The target is a HicB-like antitoxin of toxin-antitoxin system domain-containing protein from unclassified Bacteroidales.

Target sequence: MEKVLVEISYTGNNYCAHAPVLQGCVSTGTTLDEMKENIAEAIAFHVEGSLKDNDPVPDVFKGEYELEFKLSVEALLNTYSDILTKTAYTGLPISM

Starting minibinder sequence: SALKPLLEPLKPIAELVEFFSDEEKRIVLKFLLMALEMFYGEIERMDPEFAEKVRIGLENVDKMSSEEVENGLREIEDFRKEMLRKMN

Predicted complex (target, then binder):
Amino acid sequence: MEKVLVEISYTGNNYCAHAPVLQGCVSTGTTLDEMKENIAEAIAFHVEGSLKDNDPVPDVFKGEYELEFKLSVEALLNTYSDILTKTAYTGLPISM
Amino acid sequence: SALKPLLEPLKPIAELVEFFSDEEKRIVLKFLLMALEMFYGEIERMDPEFAEKVRIGLENVDKMSSEEVENGLREIEDFRKEMLRKMN
């Protein structure tokens, strides 16, 4: 089974996903499950449209595939550091 | 209280923890313990037993087993939910 990478990020309000192998294939969701459903649909739509237009598709889509979701811990914690800085700025020491 | 603006934004970490390796979970736990330490005095007044867990956890996080790390993450989420329930 071929695996298609989907990179997840969190903005503070929404989950976002994109498939690097397909330029411009992105989705969002207010829940993790919604985001997973939306990116799966976006990928399928992108591939189906390319096939109908006789445009090349990456080889991974020429057989059965599954999505592999990954998230950068560093990016997530940087998002939360920004949030906590806004929360803490009113009374907390900077040296923390 | 100052705890609400700290605790509300942490919900997505609990949902995303399943995507992390054991070492990434430790990194996240250490981050959360450091954030909670910033509010140690208020936490101690509200839940002294949890405050003691934060202090001990921060001292020991680098040596915790994977099971202990997962338990720590769960205890923080339980504390978050309980405190937010009481504030609203």
């Amino acid at each position: 089974m071929e695996k298609v990478l989907v990179e997840i990020s969190y903005t503070g309000n929404n989950y976002c996903a994109h498939a690097p192998v397909l330029q411009g294939c992105v989705s969002t969701g207010t829940t993790l499950d919604e985001m997973k459903e939306n990116i799966a649909e976006a990928i399928a739509f992108h591939v189906e449209g390319s096939l109908k237009d006789n445009d090349p598709v990456p080889d991974v889509f020429k057989g059965e595939y599954e999505l592999e979701f990954k998230l950068s811990v560093e990016a997530l914690l940087n998002t939360y550091s920004d949030i906590l800085t806004k929360t803490a700025y009113t009374g907390l020491p900077i040296s923390m | 209280s100052a705890l609400k603006p700290l605790l509300e934004p942490l919900k997505p970490i609990a949902e995303l923890v399943e995507f992390f390796s054991d070492e990434e979970k430790r990194i996240v736990l250490k981050f959360l313990l450091m954030a909670l330490e910033m509010f140690y005095g208020e936490i101690e007044r509200m839940d002294p037993e949890f405050a003691e867990k934060v202090r001990i956890g921060l001292e020991n996080v680098d040596k915790m087993s994977s099971e202990e790390v997962e338990n720590g993450l769960r205890e923080i989420e339980d504390f978050r939910k309980e405190m937010l329930r009481k504030m609203n």

All structures and binding outcomes here come from computation rather than measurement.

## Round 1: positions 9, 12, 19 and 34

With P9→V, P12→E, F19→Y and M34→I in place, the binder is predicted to roughly match the starting design, which stays the reference (the best design so far). The pose shifts: binder Y19 lies against target K70, away from the I8, L32, K36 and F69 pocket that held F19. Binder E15 and L16 let go of target Y15, while the binder's second helix gains contacts with target V73, T87 and A88. These gains may offset the losses.

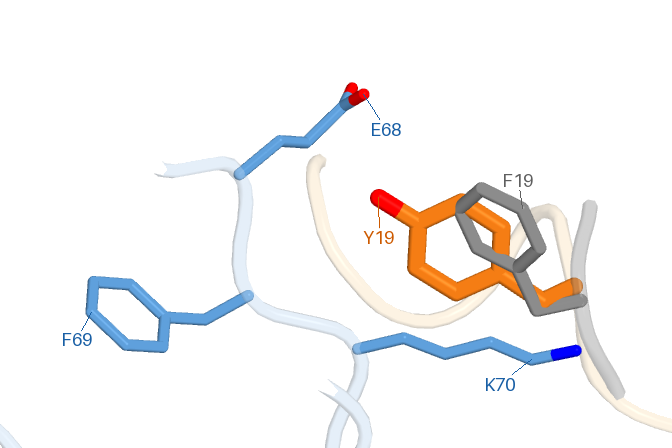
F19→Y near target E68, F69 and K70, with the old binder laid onto the new pose, the old side chain gray, the new one orange and target residues blue. In every panel, a dashed line is a polar contact in that particular model; a bond that most other predictions lack is treated as absent in the text.

## Round 2: positions 9 and 31

According to the prediction, the P9→I, F31→M variant binds worse than the reference. It has no reliable placement on the target. In the reference, binder P9 meets target Y80 and I83, and binder F31 rests on target L77, Y80 and L84. A flexible methionine may cover that hydrophobic patch less well than a ring, though the changes cannot be separated.

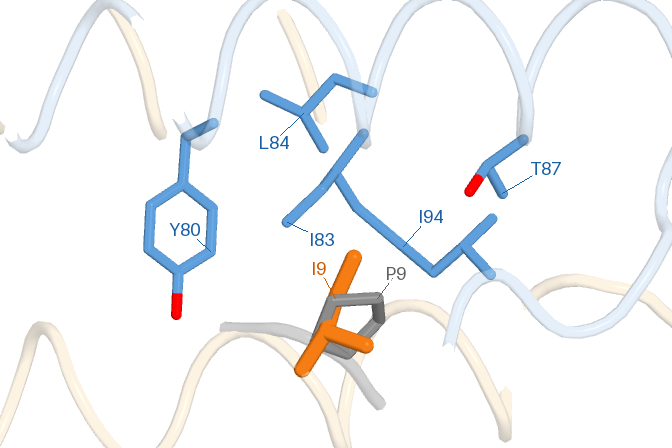
P9→I beside target Y80, I83 and L84.

## Round 3: positions 5, 6, 19 and 38

The variant with P5→S, L6→P, F19→Y and M38→N shows a loss in predicted affinity. Its pose is uncertain. Binder P5 and L6 ordinarily sit against target T87 and L84, respectively. Proline at position 6 removes a hydrophobic leucine and could distort the binder's first helix, which is one plausible cause.

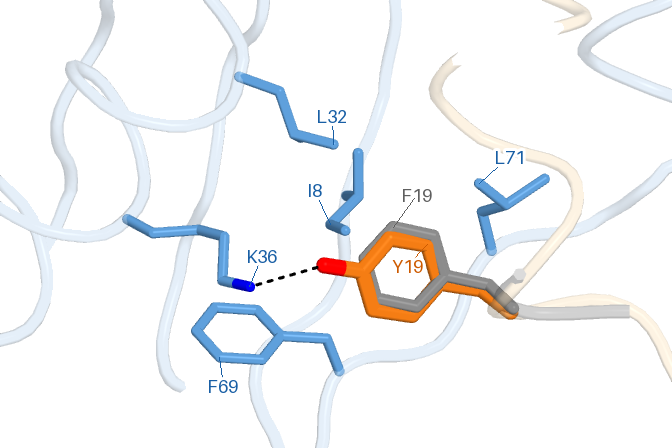
F19→Y with target I8, L32, K36 and F69.

## Round 4: positions 15 and 19

The modelled interaction between the target and the E15→L, F19→V variant suffers badly. No dependable pose emerges. Leucine cannot make the side-chain hydrogen bond from binder E15 to target Y15, and valine is probably too short to fill the target pocket that F19 occupies.

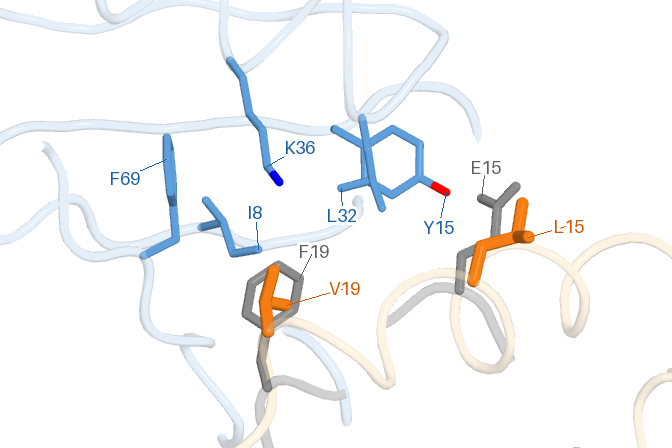
F19→V and E15→L among target I8, Y15, L32, K36 and F69.

## Round 5: positions 31 and 38

With F31→L and M38→N in place, the target is expected to be engaged less well than by the reference. The new contacts are unresolved. Binder M38 only grazes target A88, so the likelier cause is removal of the F31 ring from target L77, Y80 and L84.

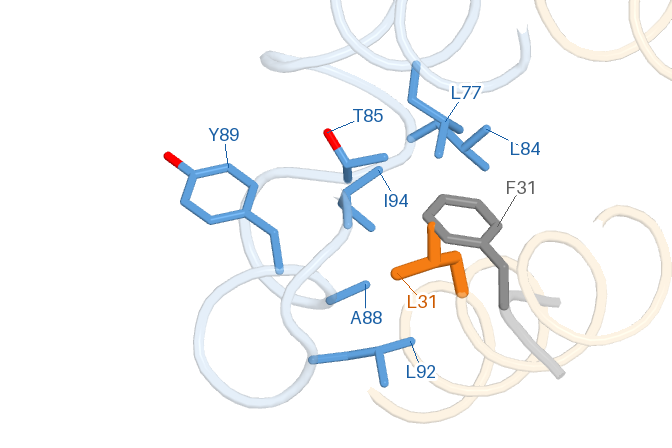
F31→L near target L77, L84 and A88.

## Round 6: positions 12 and 35

Taken together, P12→N and A35→V are a predicted loss for binding. The variant cannot be placed with confidence. Binder P12 nestles against target Y10 and Y80, aromatic surfaces that may suit proline's ring better than a polar amide. Binder A35 only just reaches target L84, but valine could also be less favorable in that binder helix.

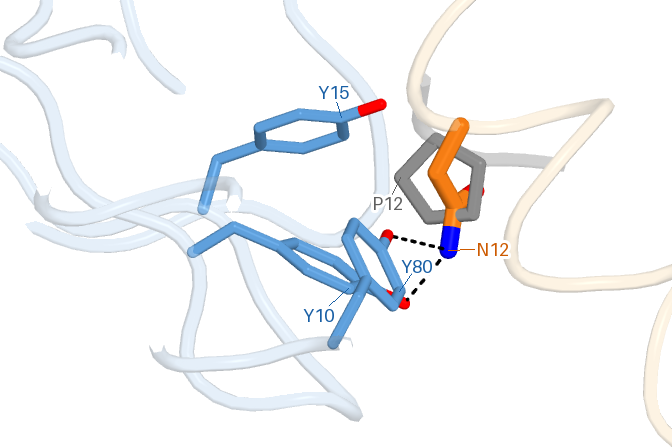
P12→N beside target Y10, Y15 and Y80.

## Round 7: positions 9 and 24

With P9→Q and E24→D in place, the binder outperforms the reference in the prediction, and both changes carry forward. Binder Q9 keeps the backbone hydrogen bond to target Y80 and the contact with I83, while binder D24 meets target V73 as E24 did. Binder P12 now also reaches target Y15. Removing a proline may let the first helix settle better, but neither change is tested alone.

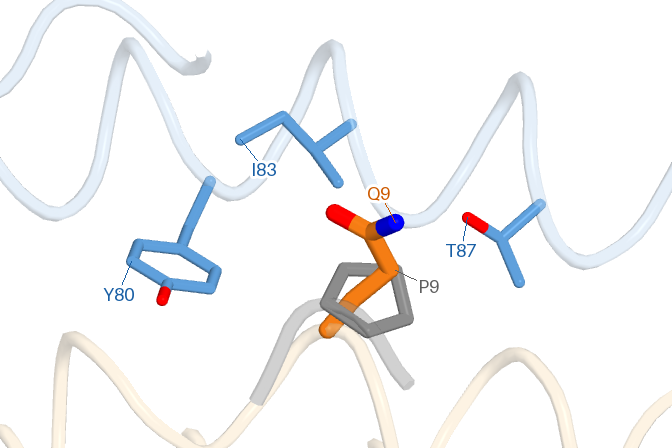
P9→Q with target Y80, I83 and T87.

## Round 8: position 19

According to the prediction, the F19→Y variant binds about as well as the reference, which stays. Binder Y19 keeps the ring's contacts with target I8, L32 and F69 and adds a hydrogen bond to K36. Binder E18 loses its salt bridge to that same lysine, so one polar interaction may simply replace another.

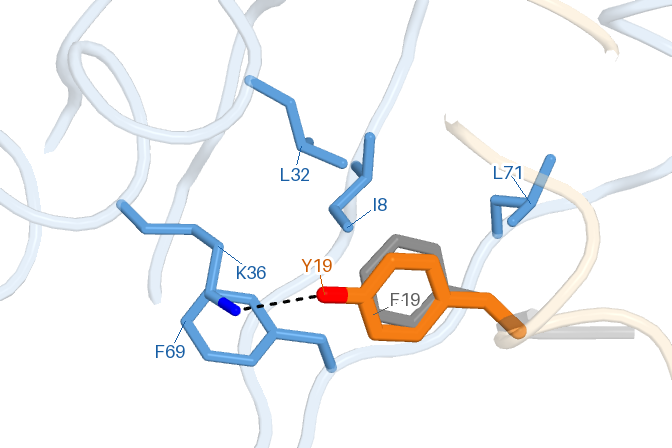
F19→Y among target I8, L32, K36 and F69.

## Round 9: positions 5, 12, 13 and 20

The variant with P5→K, P12→W, I13→F and F20→E shows a large loss in computed affinity. It has no trustworthy pose. Binder F20, in a loop, normally lies on target L71, V73 and L76, where a charged glutamate is probably costly. Bulky rings at binder positions 12 and 13 may also crowd target Y10, Y15 and Y80.

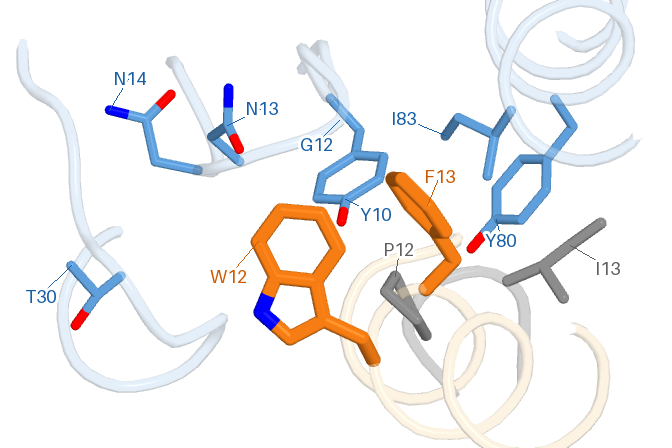
P12→W and I13→F near target Y10, Y80 and I83, with the variant laid onto the earlier design's pose.

## Round 10: position 16

The predicted interaction between the target and the L16→F variant suffers. Binder L16 sits among target Y15, L32, L71 and L76. Phenylalanine reaches target I8 and Y10 but gives up L32, which binder E15 now touches. The contacts alone do not explain the loss, though leucine may fit this space better than a rigid ring.

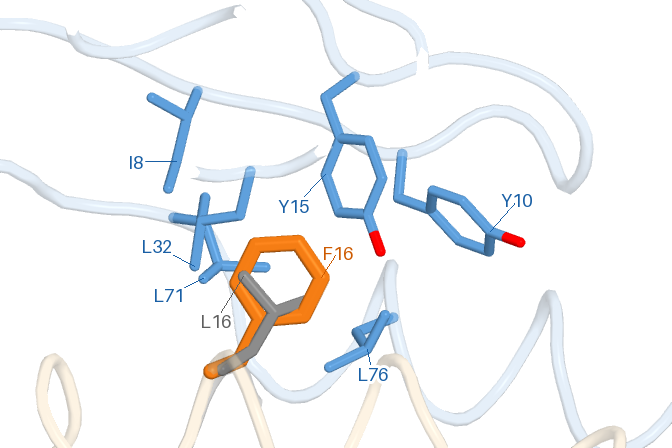
L16→F amid target I8, Y10, Y15, L32, L71 and L76.

## Round 11: positions 12, 13, 19 and 31

With P12→W, I13→Y, F19→E and F31→V in place, modelled engagement of the target is far worse than with the reference. The binder's placement is unclear. Glutamate brings charge to the largely hydrophobic site of binder F19, valine shrinks binder F31, and positions 12 and 13 again grow bulky. Any of these could contribute.

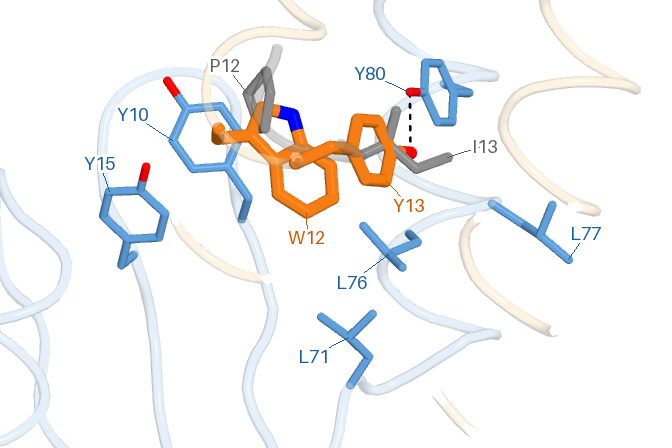
P12→W and I13→Y near target Y10, Y15, L76 and Y80.

## Round 12: position 27

On the prediction, I27→K is a gain for binding, and the variant becomes the reference. Binder I27 only brushes target V73 and L77, and K27 only brushes L77. No new contact accounts for the gain, though lysine may suit this position at the rim of the interface better than isoleucine.

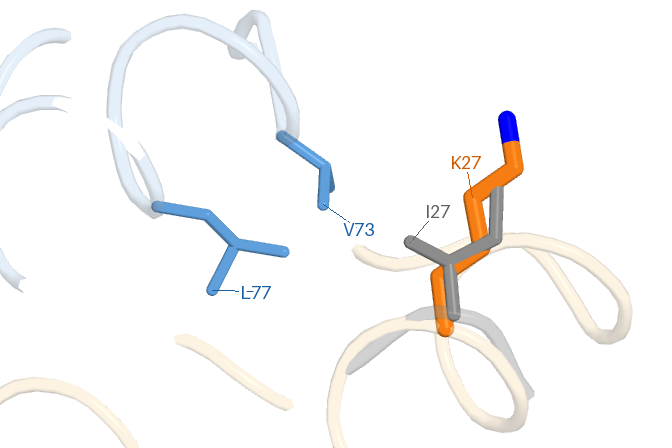
I27→K beside target V73 and L77.

## Round 13: positions 27 and 31

With K27→Q and F31→L in place, the binder is predicted to underperform the reference. Binder Q27 skims target L77 much as lysine does. Binder L31 holds target L77 and Y80 but loses S81 and L84. Although binder A35 picks up target L84, binder P5 and F39 lose target T87 and A88, respectively. As in round 5, the missing ring is the likelier cause.

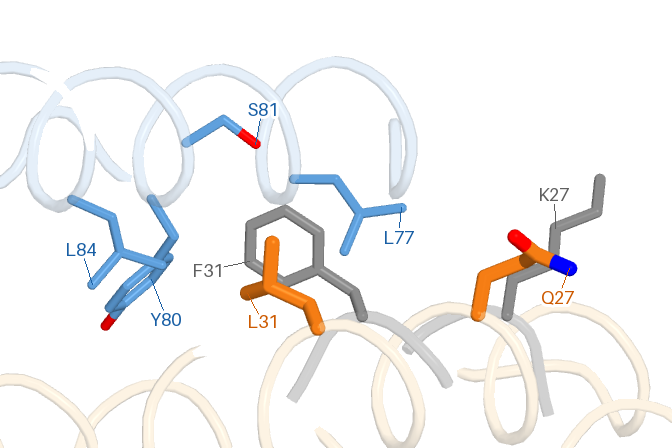
F31→L and K27→Q along target L77, Y80, S81 and L84.

## Round 14: positions 14 and 54

According to the prediction, the A14→F, V54→I variant binds better than the reference, and it takes over that role. Neither position, in the binder's first and third helices, touches the target steadily before or after. Binder F19 loses target K36, and binder F39 loses target A88. The contacts leave the gain unexplained, and an effect on the binder's own fold is only a possibility.

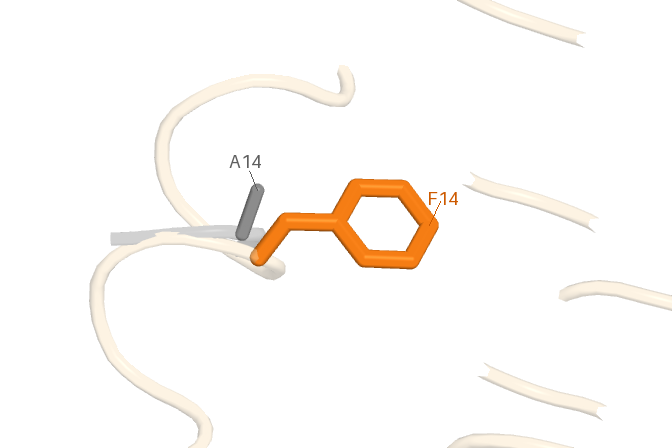
A14→F, with no target residue close enough to be drawn.

## Round 15: positions 10, 15, 16 and 24

The variant with L10→F, E15→W, L16→Y and D24→I shows a steep drop in predicted affinity. No convincing pose is found. In the reference, binder L10 meets target Y80, binder E15 and L16 meet target Y15, and binder D24 meets target V73. The added rings may overfill the first helix's binding face, consistent with L16→F in round 10.

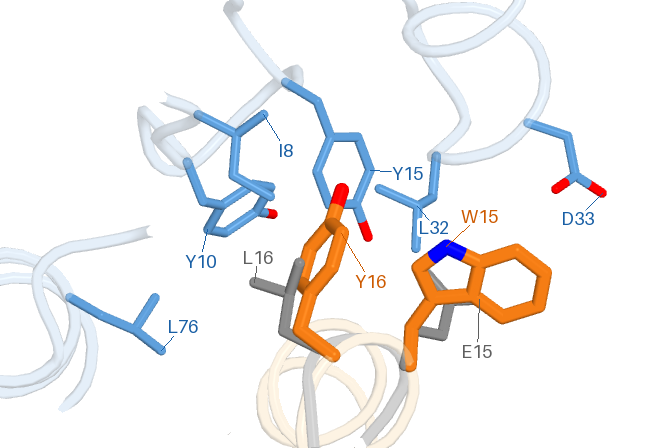
L16→Y and E15→W near target Y10, Y15 and L32, with the variant laid onto the earlier design's pose.

## Round 16: position 19

The computed interaction between the target and the F19→Y variant is essentially unaffected, so the reference stays. Binder Y19 again hydrogen-bonds to target K36 and keeps I8 and F69, but this time it loses target L32. As in round 8, the hydroxyl seems to bring a trade with no net benefit.

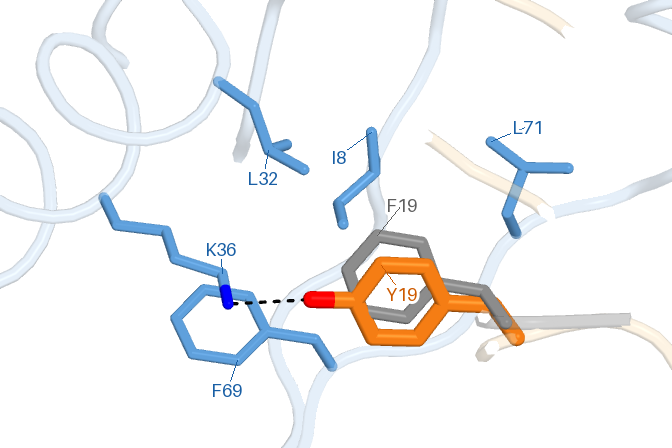
F19→Y beside target I8, L32, K36 and F69.

## Round 17: positions 15, 19, 34 and 39

With E15→V, F19→Y, M34→N and F39→Y in place, the target is predicted to be engaged better than by the reference, and all four changes carry forward. Binder V15 swaps the hydrogen bond to target Y15 for nonpolar contact with Y15 and L32, while binder L16 releases L32. Binder Y19 touches target I8, L32 and F69 and hydrogen-bonds to K36. Binder positions 34 and 39 make no lasting contact. Since F19→Y alone is neutral, V15 is a plausible contributor, but its effect is not isolated.

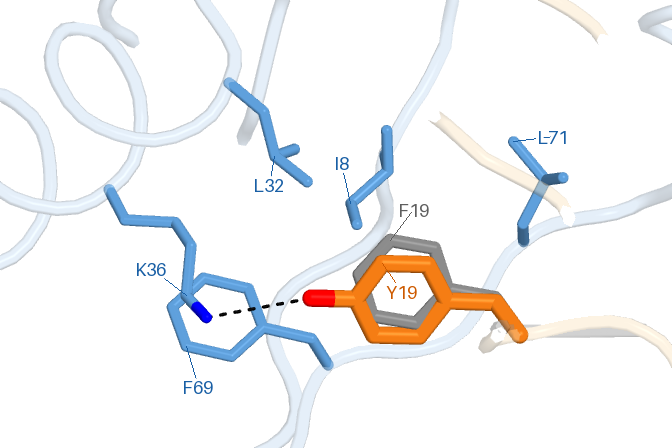
F19→Y with target I8, L32, K36, F69 and L71.

## Round 18: positions 20 and 31

As modelled, F20→L with F31→Y is a loss for binding. Binder L20 keeps target L71 and V73 but falls short of L76, which binder L16 also loses. Binder Y31 hydrogen-bonds to the backbone of target Y80 and S81, and binder K27 gains a salt bridge to target E74, while binder V28 leaves target L77. The new polar bonds apparently do not repay the lost hydrophobic contact.

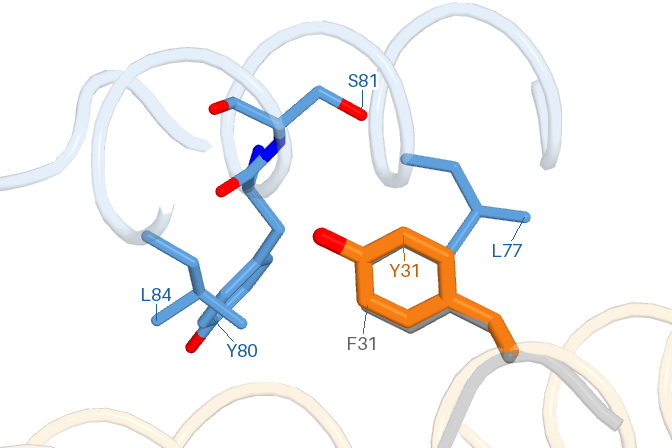
F31→Y against target L77, Y80, S81 and L84.

## What this target wants

The best design is that of round 17, predicted to bind far better than the start. It carries P9→Q, A14→F, E15→V, F19→Y, E24→D, I27→K, M34→N, F39→Y and V54→I.

Final sequence: SALKPLLEQLKPIFVLVEYFSDEDKRKVLKFLLNALEMYYGEIERMDPEFAEKIRIGLENVDKMSSEEVENGLREIEDFRKEMLRKMN

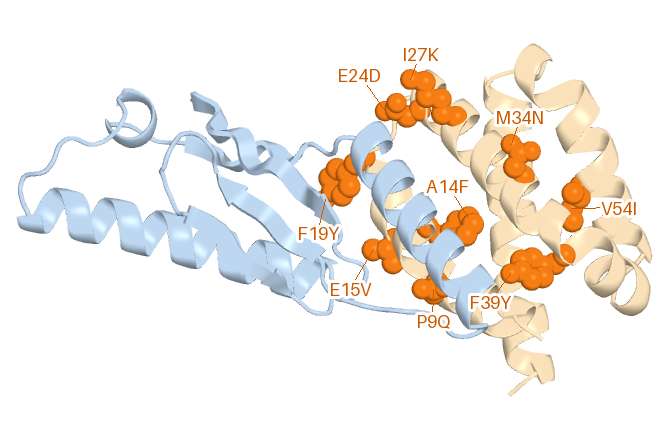
The whole final complex, with the target pale blue, the binder pale orange and side chains that differ from the start as orange spheres.

The predictions favor a closely fitted hydrophobic face built on binder positions 16, 19, 20 and 31. Leucine suits position 16, against target Y15, L71 and L76. Position 19 accepts phenylalanine or tyrosine in the target's I8, L32 and F69 pocket. Phenylalanine is favored both at 20, over target L71, V73 and L76, and at 31, along target L77, Y80, S81 and L84. Every variant replacing either ring fares worse, though always alongside other changes.

Around this core, the best design has compact side chains: P12 by target Y10 and Y15, V15 by target Y15 and L32, and L10 and I13 by target Y80. Polar Q9, D24 and K27 suit the binder's edges, and changes away from the interface can also help.

The predictions argue against charge or shorter side chains at the aromatic positions, and against large rings at binder positions 12, 13 and 16, although only 16 is tested alone. An extra hydrogen bond or salt bridge does not appear to be worth a poorer hydrophobic fit.